Mutating a nanobody against YtiA

The target was the uncharacterized Escherichia coli protein YtiA: MKEFLFLFHSTVGVIQTRKALQAAGMTFRVSDIPRDLRGGCGLCIWLTCPPGEEIQWVIPGLTESIYCQQDGVWRCIAHYGVSPR

The starting nanobody, numbered sequentially along the chain, was: QVQLQESGGGLVQAGGSLRLSCAASGFTLSNYSSGWYRQAPGKEREFVAWIFNNGITVYADSVKGRFTISRDNAKNTVYLQMNSLKPEDTAVYYCARLELYGGSASLYWGQGTQVTVSS

Backbone model:
Amino acid sequence: MKEFLFLFHSTVGVIQTRKALQAAGMTFRVSDIPRDLRGGCGLCIWLTCPPGEEIQWVIPGLTESIYCQQDGVWRCIAHYGVSPR
Amino acid sequence: QVQLQESGGGLVQAGGSLRLSCAASGFTLSNYSSGWYRQAPGKEREFVAWIFNNGITVYADSVKGRFTISRDNAKNTVYLQMNSLKPEDTAVYYCARLELYGGSASLYWGQGTQVTVSS
């Protein structure tokens, strides 16, 4: 189990991803974005799941990025544009 | 091998309805998250509706309450029921599946079907 931080292009992404995670009974929380990441402005979702399972919760066009923490350092493991490719 | 084939597009008057279909072949659709996107002339492709592999659905604000995404696992097909259509809904509609190969999220796209809503 690892913790993954999801950032979104808008509040729509937060609301809709929370809805999906809650309905699936996943372990997650919503919080302010950490200060040491993007200045801490806005909301994010912390998802706890086995590594590799986090990517299934991406909503292309709404999810902006996914981070994990490795050795005390934030690592961006995925980044997505507003226009999905 | 892997294919997504959209159908059901056409010309419809404002206030009307259409049902789009996306038939999948070469894979089991219910093992993947999938959804609908649209691209109007001169605009970027935008999110419309999404259905997770567990059946949970998500919508763009602009279509919420008017459009419904659903899946028929027996027919390996995902649908978009589009009600109360507006001229602003005019676009090419694309079916897409989440691709998780190689540990990254990308999309596999269908060919698109044109929807034209006249006033």

None of these binders was made or assayed, so all structures and binding effects are predictions.

Design 1. T57->W replaced a CDR2 threonine that only grazed target Q16 and K19. The mutation was expected to hurt, and the starting nanobody remained the parent sequence. The tryptophan found no lasting partner, while binder L98, A105 and W109 each lost a contact, so its bulk probably disturbed the fit without adding anything.

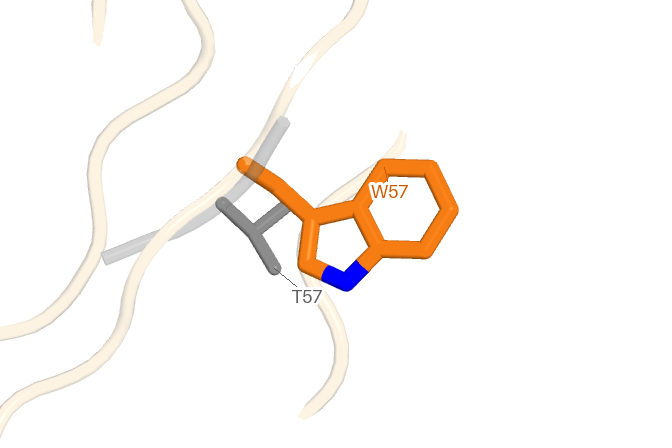
T57->W, with the old side chain gray and the new one orange; target residues, blue in other close-ups, are too distant to appear. Throughout, dashed lines are the polar contacts of just the one model drawn; the description keeps to bonds found in a majority of the models.

Design 2. V58->I + A105->D changed a CDR2 valine lying against target Q16 and I59, and a CDR3 alanine touching target V58 and Y80. The pair was predicted to make little difference and was not kept. Isoleucine held the valine's partners, while aspartate made no stable contact. New hydrogen bonds to target Q16 and Q56 may have offset the lost packing.

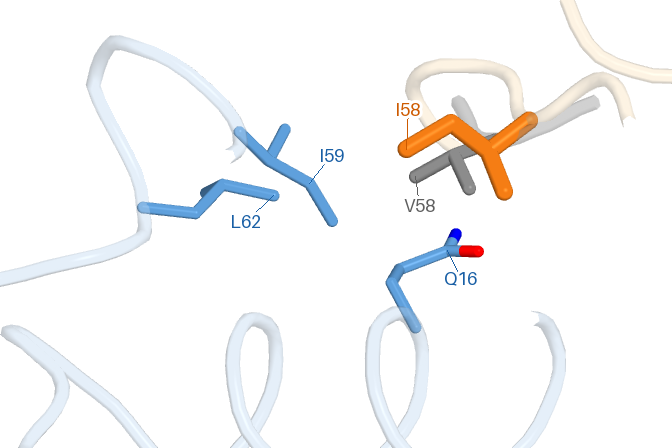
V58->I beside target Q16, I59 and L62.

Design 3. I56->M + A105->W altered a CDR2 residue resting on target A20 and A23, along with the alanine beside target V58 and Y80. This design was expected to reduce affinity sharply. Methionine met target A23 and A24, tryptophan spread across target P60, Y80, G81 and P84, and the nanobody shifted. Binder Y37 and W109 lost target P84, which suggests crowding by the large ring, although neither mutation was tried alone.

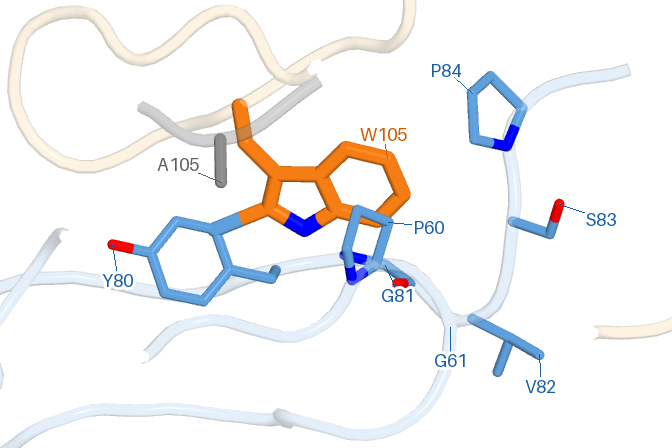
A105->W near target P60, Y80, G81 and P84, with the old binder overlaid on the new pose.

Design 4. A105->L alone enlarged the alanine that touched target V58 and Y80. It was predicted to be harmless but no help, so the parent sequence stood. Leucine reached target P60 and Y80, apparently trading one hydrophobic contact for another of similar value.

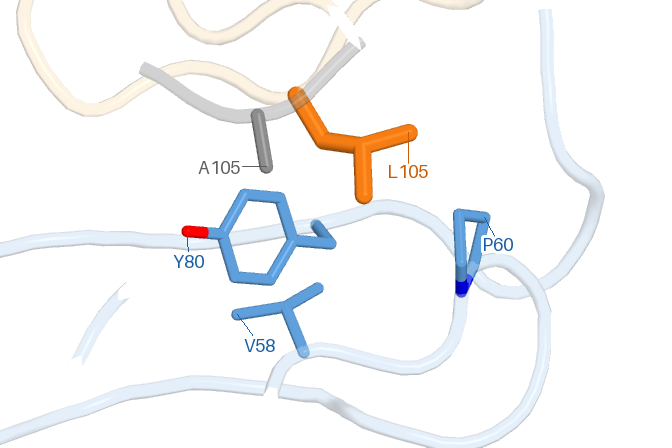
A105->L near target V58, P60 and Y80, with the old binder overlaid on the new pose.

Design 5. L98->M replaced a CDR3 leucine that lay against target Q56 and P60. Expected to help slightly, it entered the parent sequence. Methionine touched target V58 and P60, while binder A105 lost its contact with target V58. The flexible, unbranched chain may fit this nonpolar patch a little better.

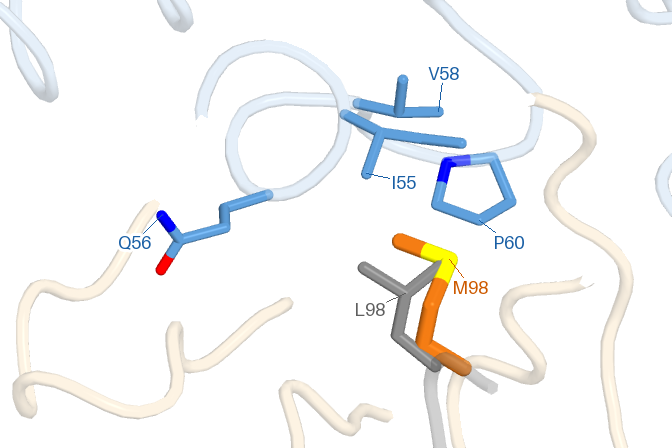
L98->M among target I55, Q56, V58 and P60.

Design 6. N54->F changed a CDR2 asparagine at the fringe of target A24 and W57. The mutation was expected to enhance affinity and was carried forward. Phenylalanine settled against target W57, and contacts appeared between binder D61 and target V12, and between binder A105 and target V58. Aromatic packing may have contributed in this particular sequence, though the gain could also have come from those distant adjustments.

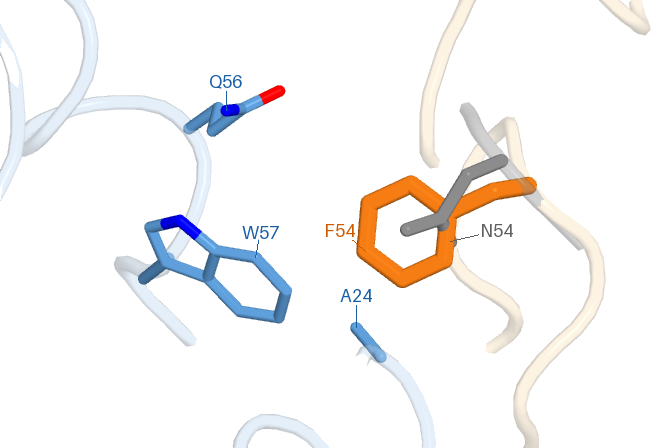
N54->F beside target A24, Q56 and W57.

Design 7. Y59->N replaced a CDR2 tyrosine whose backbone formed a hydrogen bond to target Q16. Predicted to be harmful, it was dropped. Asparagine scarcely reached that glutamine, and binder E44 lost its hydrogen bond to target S83. The tyrosine ring may have held the backbone in place, which is one way a side chain can matter to a bond it does not make itself.

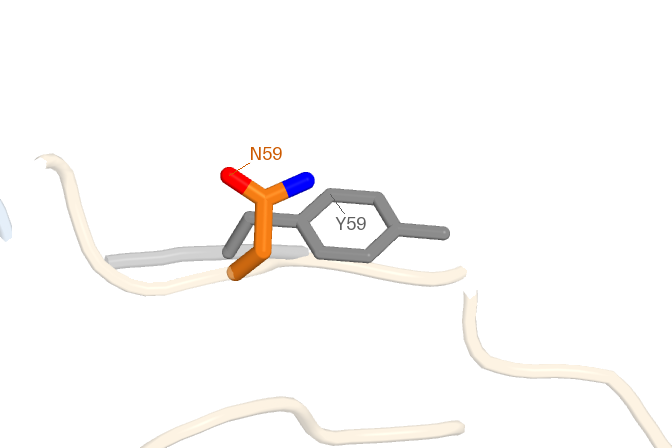
Y59->N, with no target residue near enough to be drawn.

Design 8. F54->N + S106->T removed the ring lying on target W57 and changed a CDR3 serine that brushed target R85. Together they were predicted to be helpful, giving a new parent sequence. Neither new residue made firm contact, but binder N53 gained a hydrogen bond to target Q56, and binder F47 and V58 reached target Q16 and A20, respectively. Only T106 distinguished this design from design 5, so the gain over that design belonged to threonine. Its own contacts offer no explanation, though its branched side chain might steady CDR3.

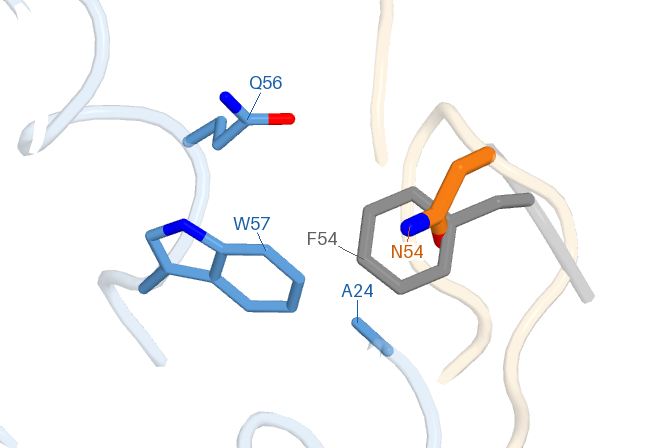
F54->N beside target A24, Q56 and W57.

Design 9. F52->L + V58->Y changed two CDR2 residues: the phenylalanine touched target A20, W57 and I59, and the valine touched target Q16 and A20. The combination was expected to hurt badly. The nanobody could not be placed reliably on the target, leaving no new contacts to interpret. Losing a well-packed ring, crowding position 58, or both could have been responsible.

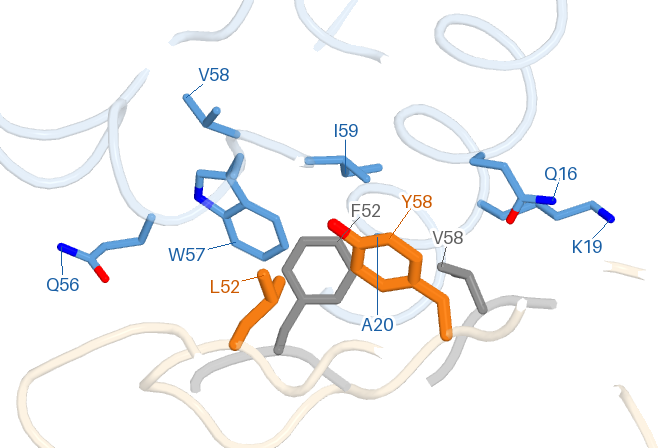
F52->L + V58->Y with target Q16, A20, W57 and I59.

Design 10. V58->I added one carbon to the valine beside target Q16 and A20. Affinity was expected to stay about level, and valine was retained. Isoleucine lay against target Q16 and I59, so the site seemed to accept either branched hydrophobic residue. Binder N53 lost its hydrogen bond to target Q56, and binder D61 its salt bridge to target K19, without evident net cost.

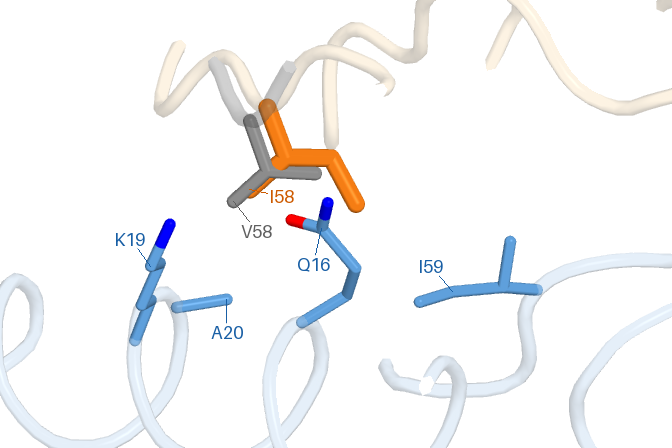
V58->I with target Q16, K19, A20 and I59.

Design 11. V58->I + M98->A repeated that change beside target Q16 and A20, and shortened the methionine covering target V58 and P60. This pair was predicted to be very harmful. Isoleucine touched target Q16, A20 and I59, but alanine reached only target P60. Because V58->I alone had been neutral, the comparison pointed to M98->A, which probably left a gap over the nonpolar patch.

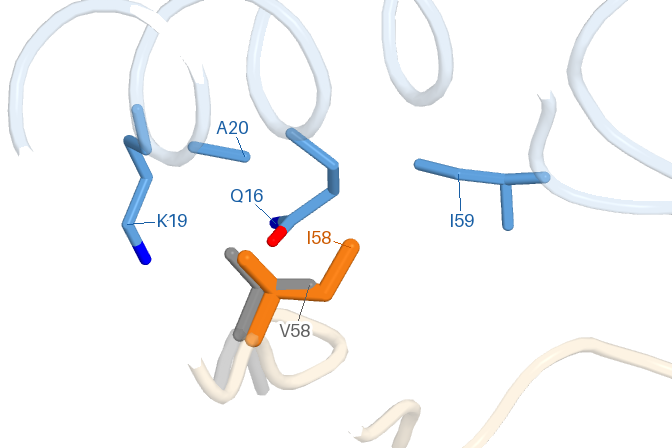
V58->I, one of the two mutations, near target Q16, K19, A20 and I59.

Design 12. V58->Q put a polar amide where valine had met target Q16 and A20. It was expected to reduce affinity and was discarded. Glutamine leaned on target K19 and A20, and the salt bridge from binder D61 disappeared. Design 10 had lost that bridge harmlessly, so the likelier cause was a long polar chain in a site suited to compact hydrophobic ones.

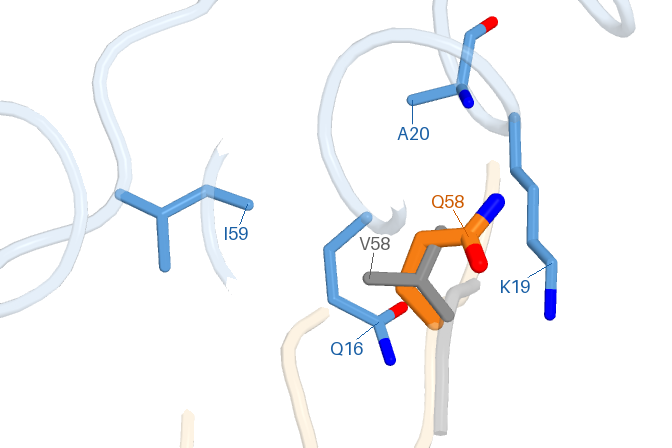
V58->Q with target Q16, K19, A20 and I59.

Design 13. L100->I + A105->M changed a CDR3 leucine resting on target I55 and Q56, and an alanine that by now only skimmed target I55. The design was predicted to be neutral, leaving the parent sequence unchanged. Isoleucine kept only target Q56 while methionine took over target I55, so roughly the same surface seemed to stay covered.

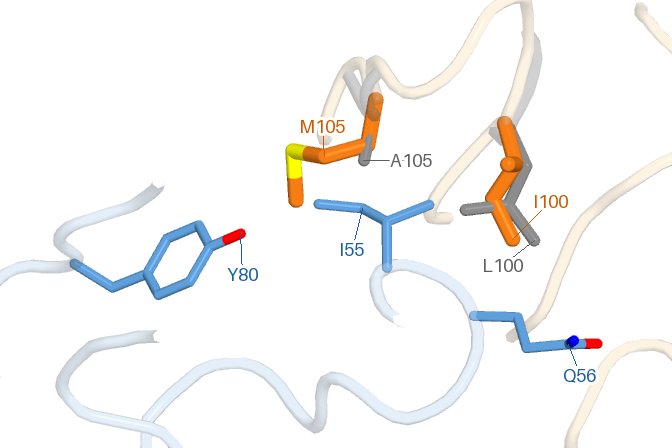
L100->I + A105->M near target I55, Q56 and Y80.

Design 14. G103->H + A105->I enlarged two CDR3 residues in faint contact with target I55, the glycine also lying near target G52. The mutations were expected to hurt. Histidine formed hydrogen bonds to target E54 and, through the backbone, Y80, and it touched target I55 and I77. Isoleucine met target P60 and Y80. However, binder F47, N53 and V58 lost the contacts gained in design 8, suggesting that the fuller CDR3 compromised the fit elsewhere.

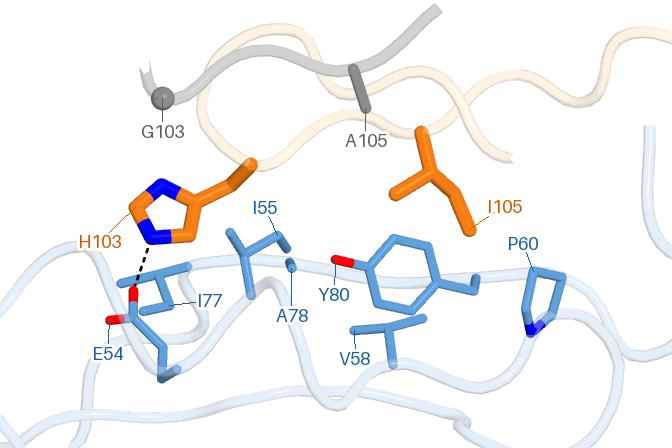
G103->H + A105->I near target E54, I55, P60, I77 and Y80, with the old binder overlaid on the new pose.

Design 15. N54->T exchanged the asparagine at the edge of target A24 and W57. Predicted to be harmless but without benefit, it was not adopted. Threonine only brushed target Q56 and W57, as might be expected of another small polar residue at the rim.

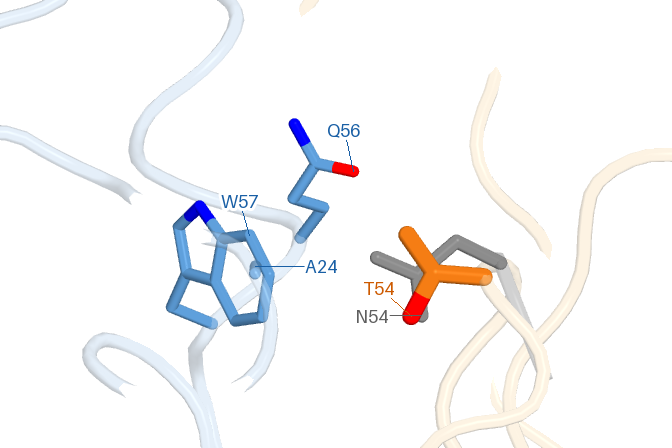
N54->T beside target A24, Q56 and W57.

Design 16. N54->Y placed an aromatic ring at the same position near target A24 and W57. It was expected to reduce affinity greatly. Tyrosine lay on target W57 and formed a hydrogen bond to target Q56, while binder N53 lost its own bond there and binder F47 and I56 each lost a contact. Since phenylalanine had been favored in design 6, ring size alone was an unlikely cause. The added hydroxyl or the different parent sequence, now carrying T106, may have mattered.

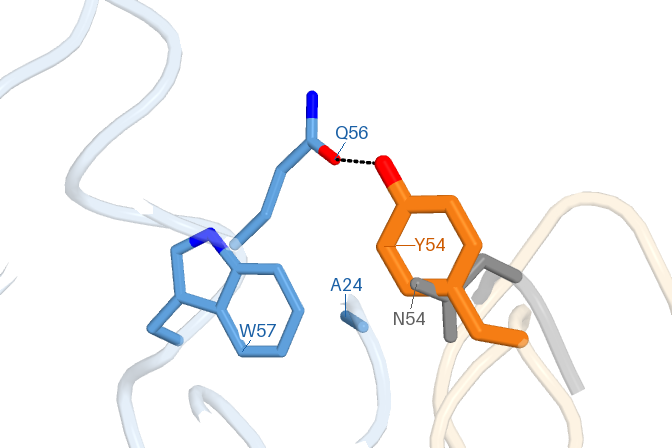
N54->Y beside target A24, Q56 and W57.

Design 17. L107->Y replaced a CDR3 leucine sitting on target P60. The mutation was predicted to be harmful, and leucine stayed. Tyrosine covered target P60, Y80 and P84, but binder Y37 lost its packing against target P60. The larger ring may have displaced a useful framework contact.

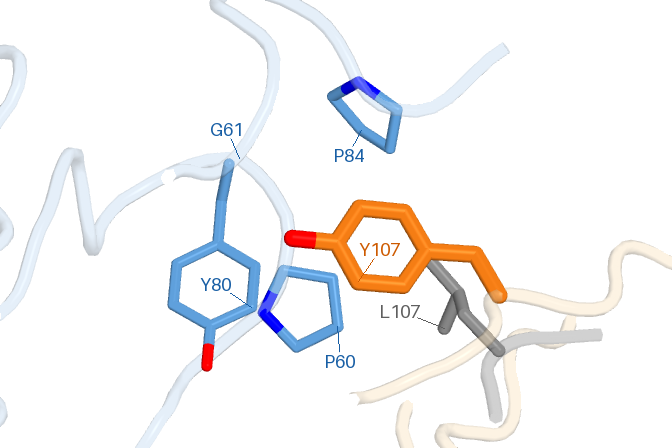
L107->Y among target P60, G61, Y80 and P84.

Design 18. I56->V trimmed the isoleucine spanning target A20, A23 and A24. It was expected neither to help nor to hurt, and was not kept. Valine still covered target A20 and A23, suggesting that reaching the third alanine added little.

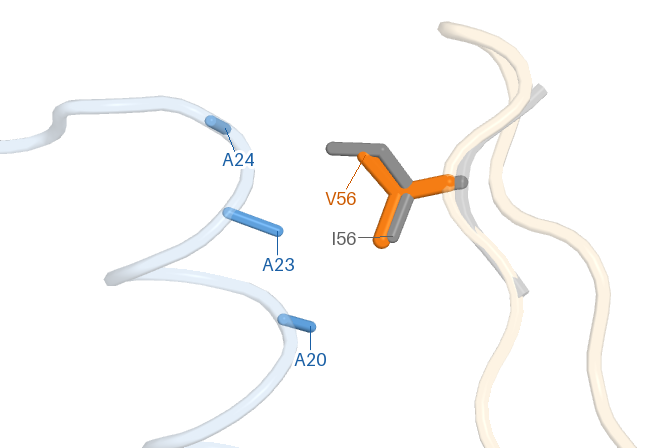
I56->V facing target A20, A23 and A24.

The best overall was design 8, whose net mutations, L98->M + S106->T, were expected to enhance affinity greatly over the start: QVQLQESGGGLVQAGGSLRLSCAASGFTLSNYSSGWYRQAPGKEREFVAWIFNNGITVYADSVKGRFTISRDNAKNTVYLQMNSLKPEDTAVYYCARMELYGGSATLYWGQGTQVTVSS

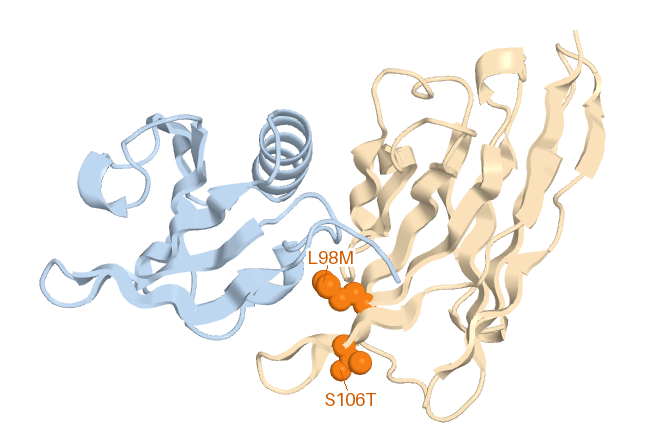
The final complex, with the target pale blue, the binder pale orange and the side chains changed by L98->M + S106->T as orange spheres.

Against YtiA, the predictions favor hydrophobic coverage of the target stretch from I55 to L62. Binder Y37, F47, W50 and F52 supply aromatic rings there, with Y37 also hydrogen bonding to the backbone of target P60, while binder M98, L100 and L107 supply aliphatic chains. Position 98 favors a long nonpolar side chain, with methionine slightly ahead of leucine and alanine far behind. Nearby, binder W109 covers target P84 and R85.

Along the target helix from Q16 to A24, the predictions favor valine or isoleucine at binder positions 56 and 58, and tyrosine over asparagine at 59. They also favor threonine at binder position 106, despite its lack of steady contact. Binder position 54 accepts small polar residues, while aromatic ones gave mixed results.

The predictions argue against tryptophan at binder position 57, glutamine at 58, tyrosine at 54 or 107, and the pair F52->L + V58->Y. No design that enlarged binder A105 came out ahead, and added contacts were often a poor trade when existing ones were lost.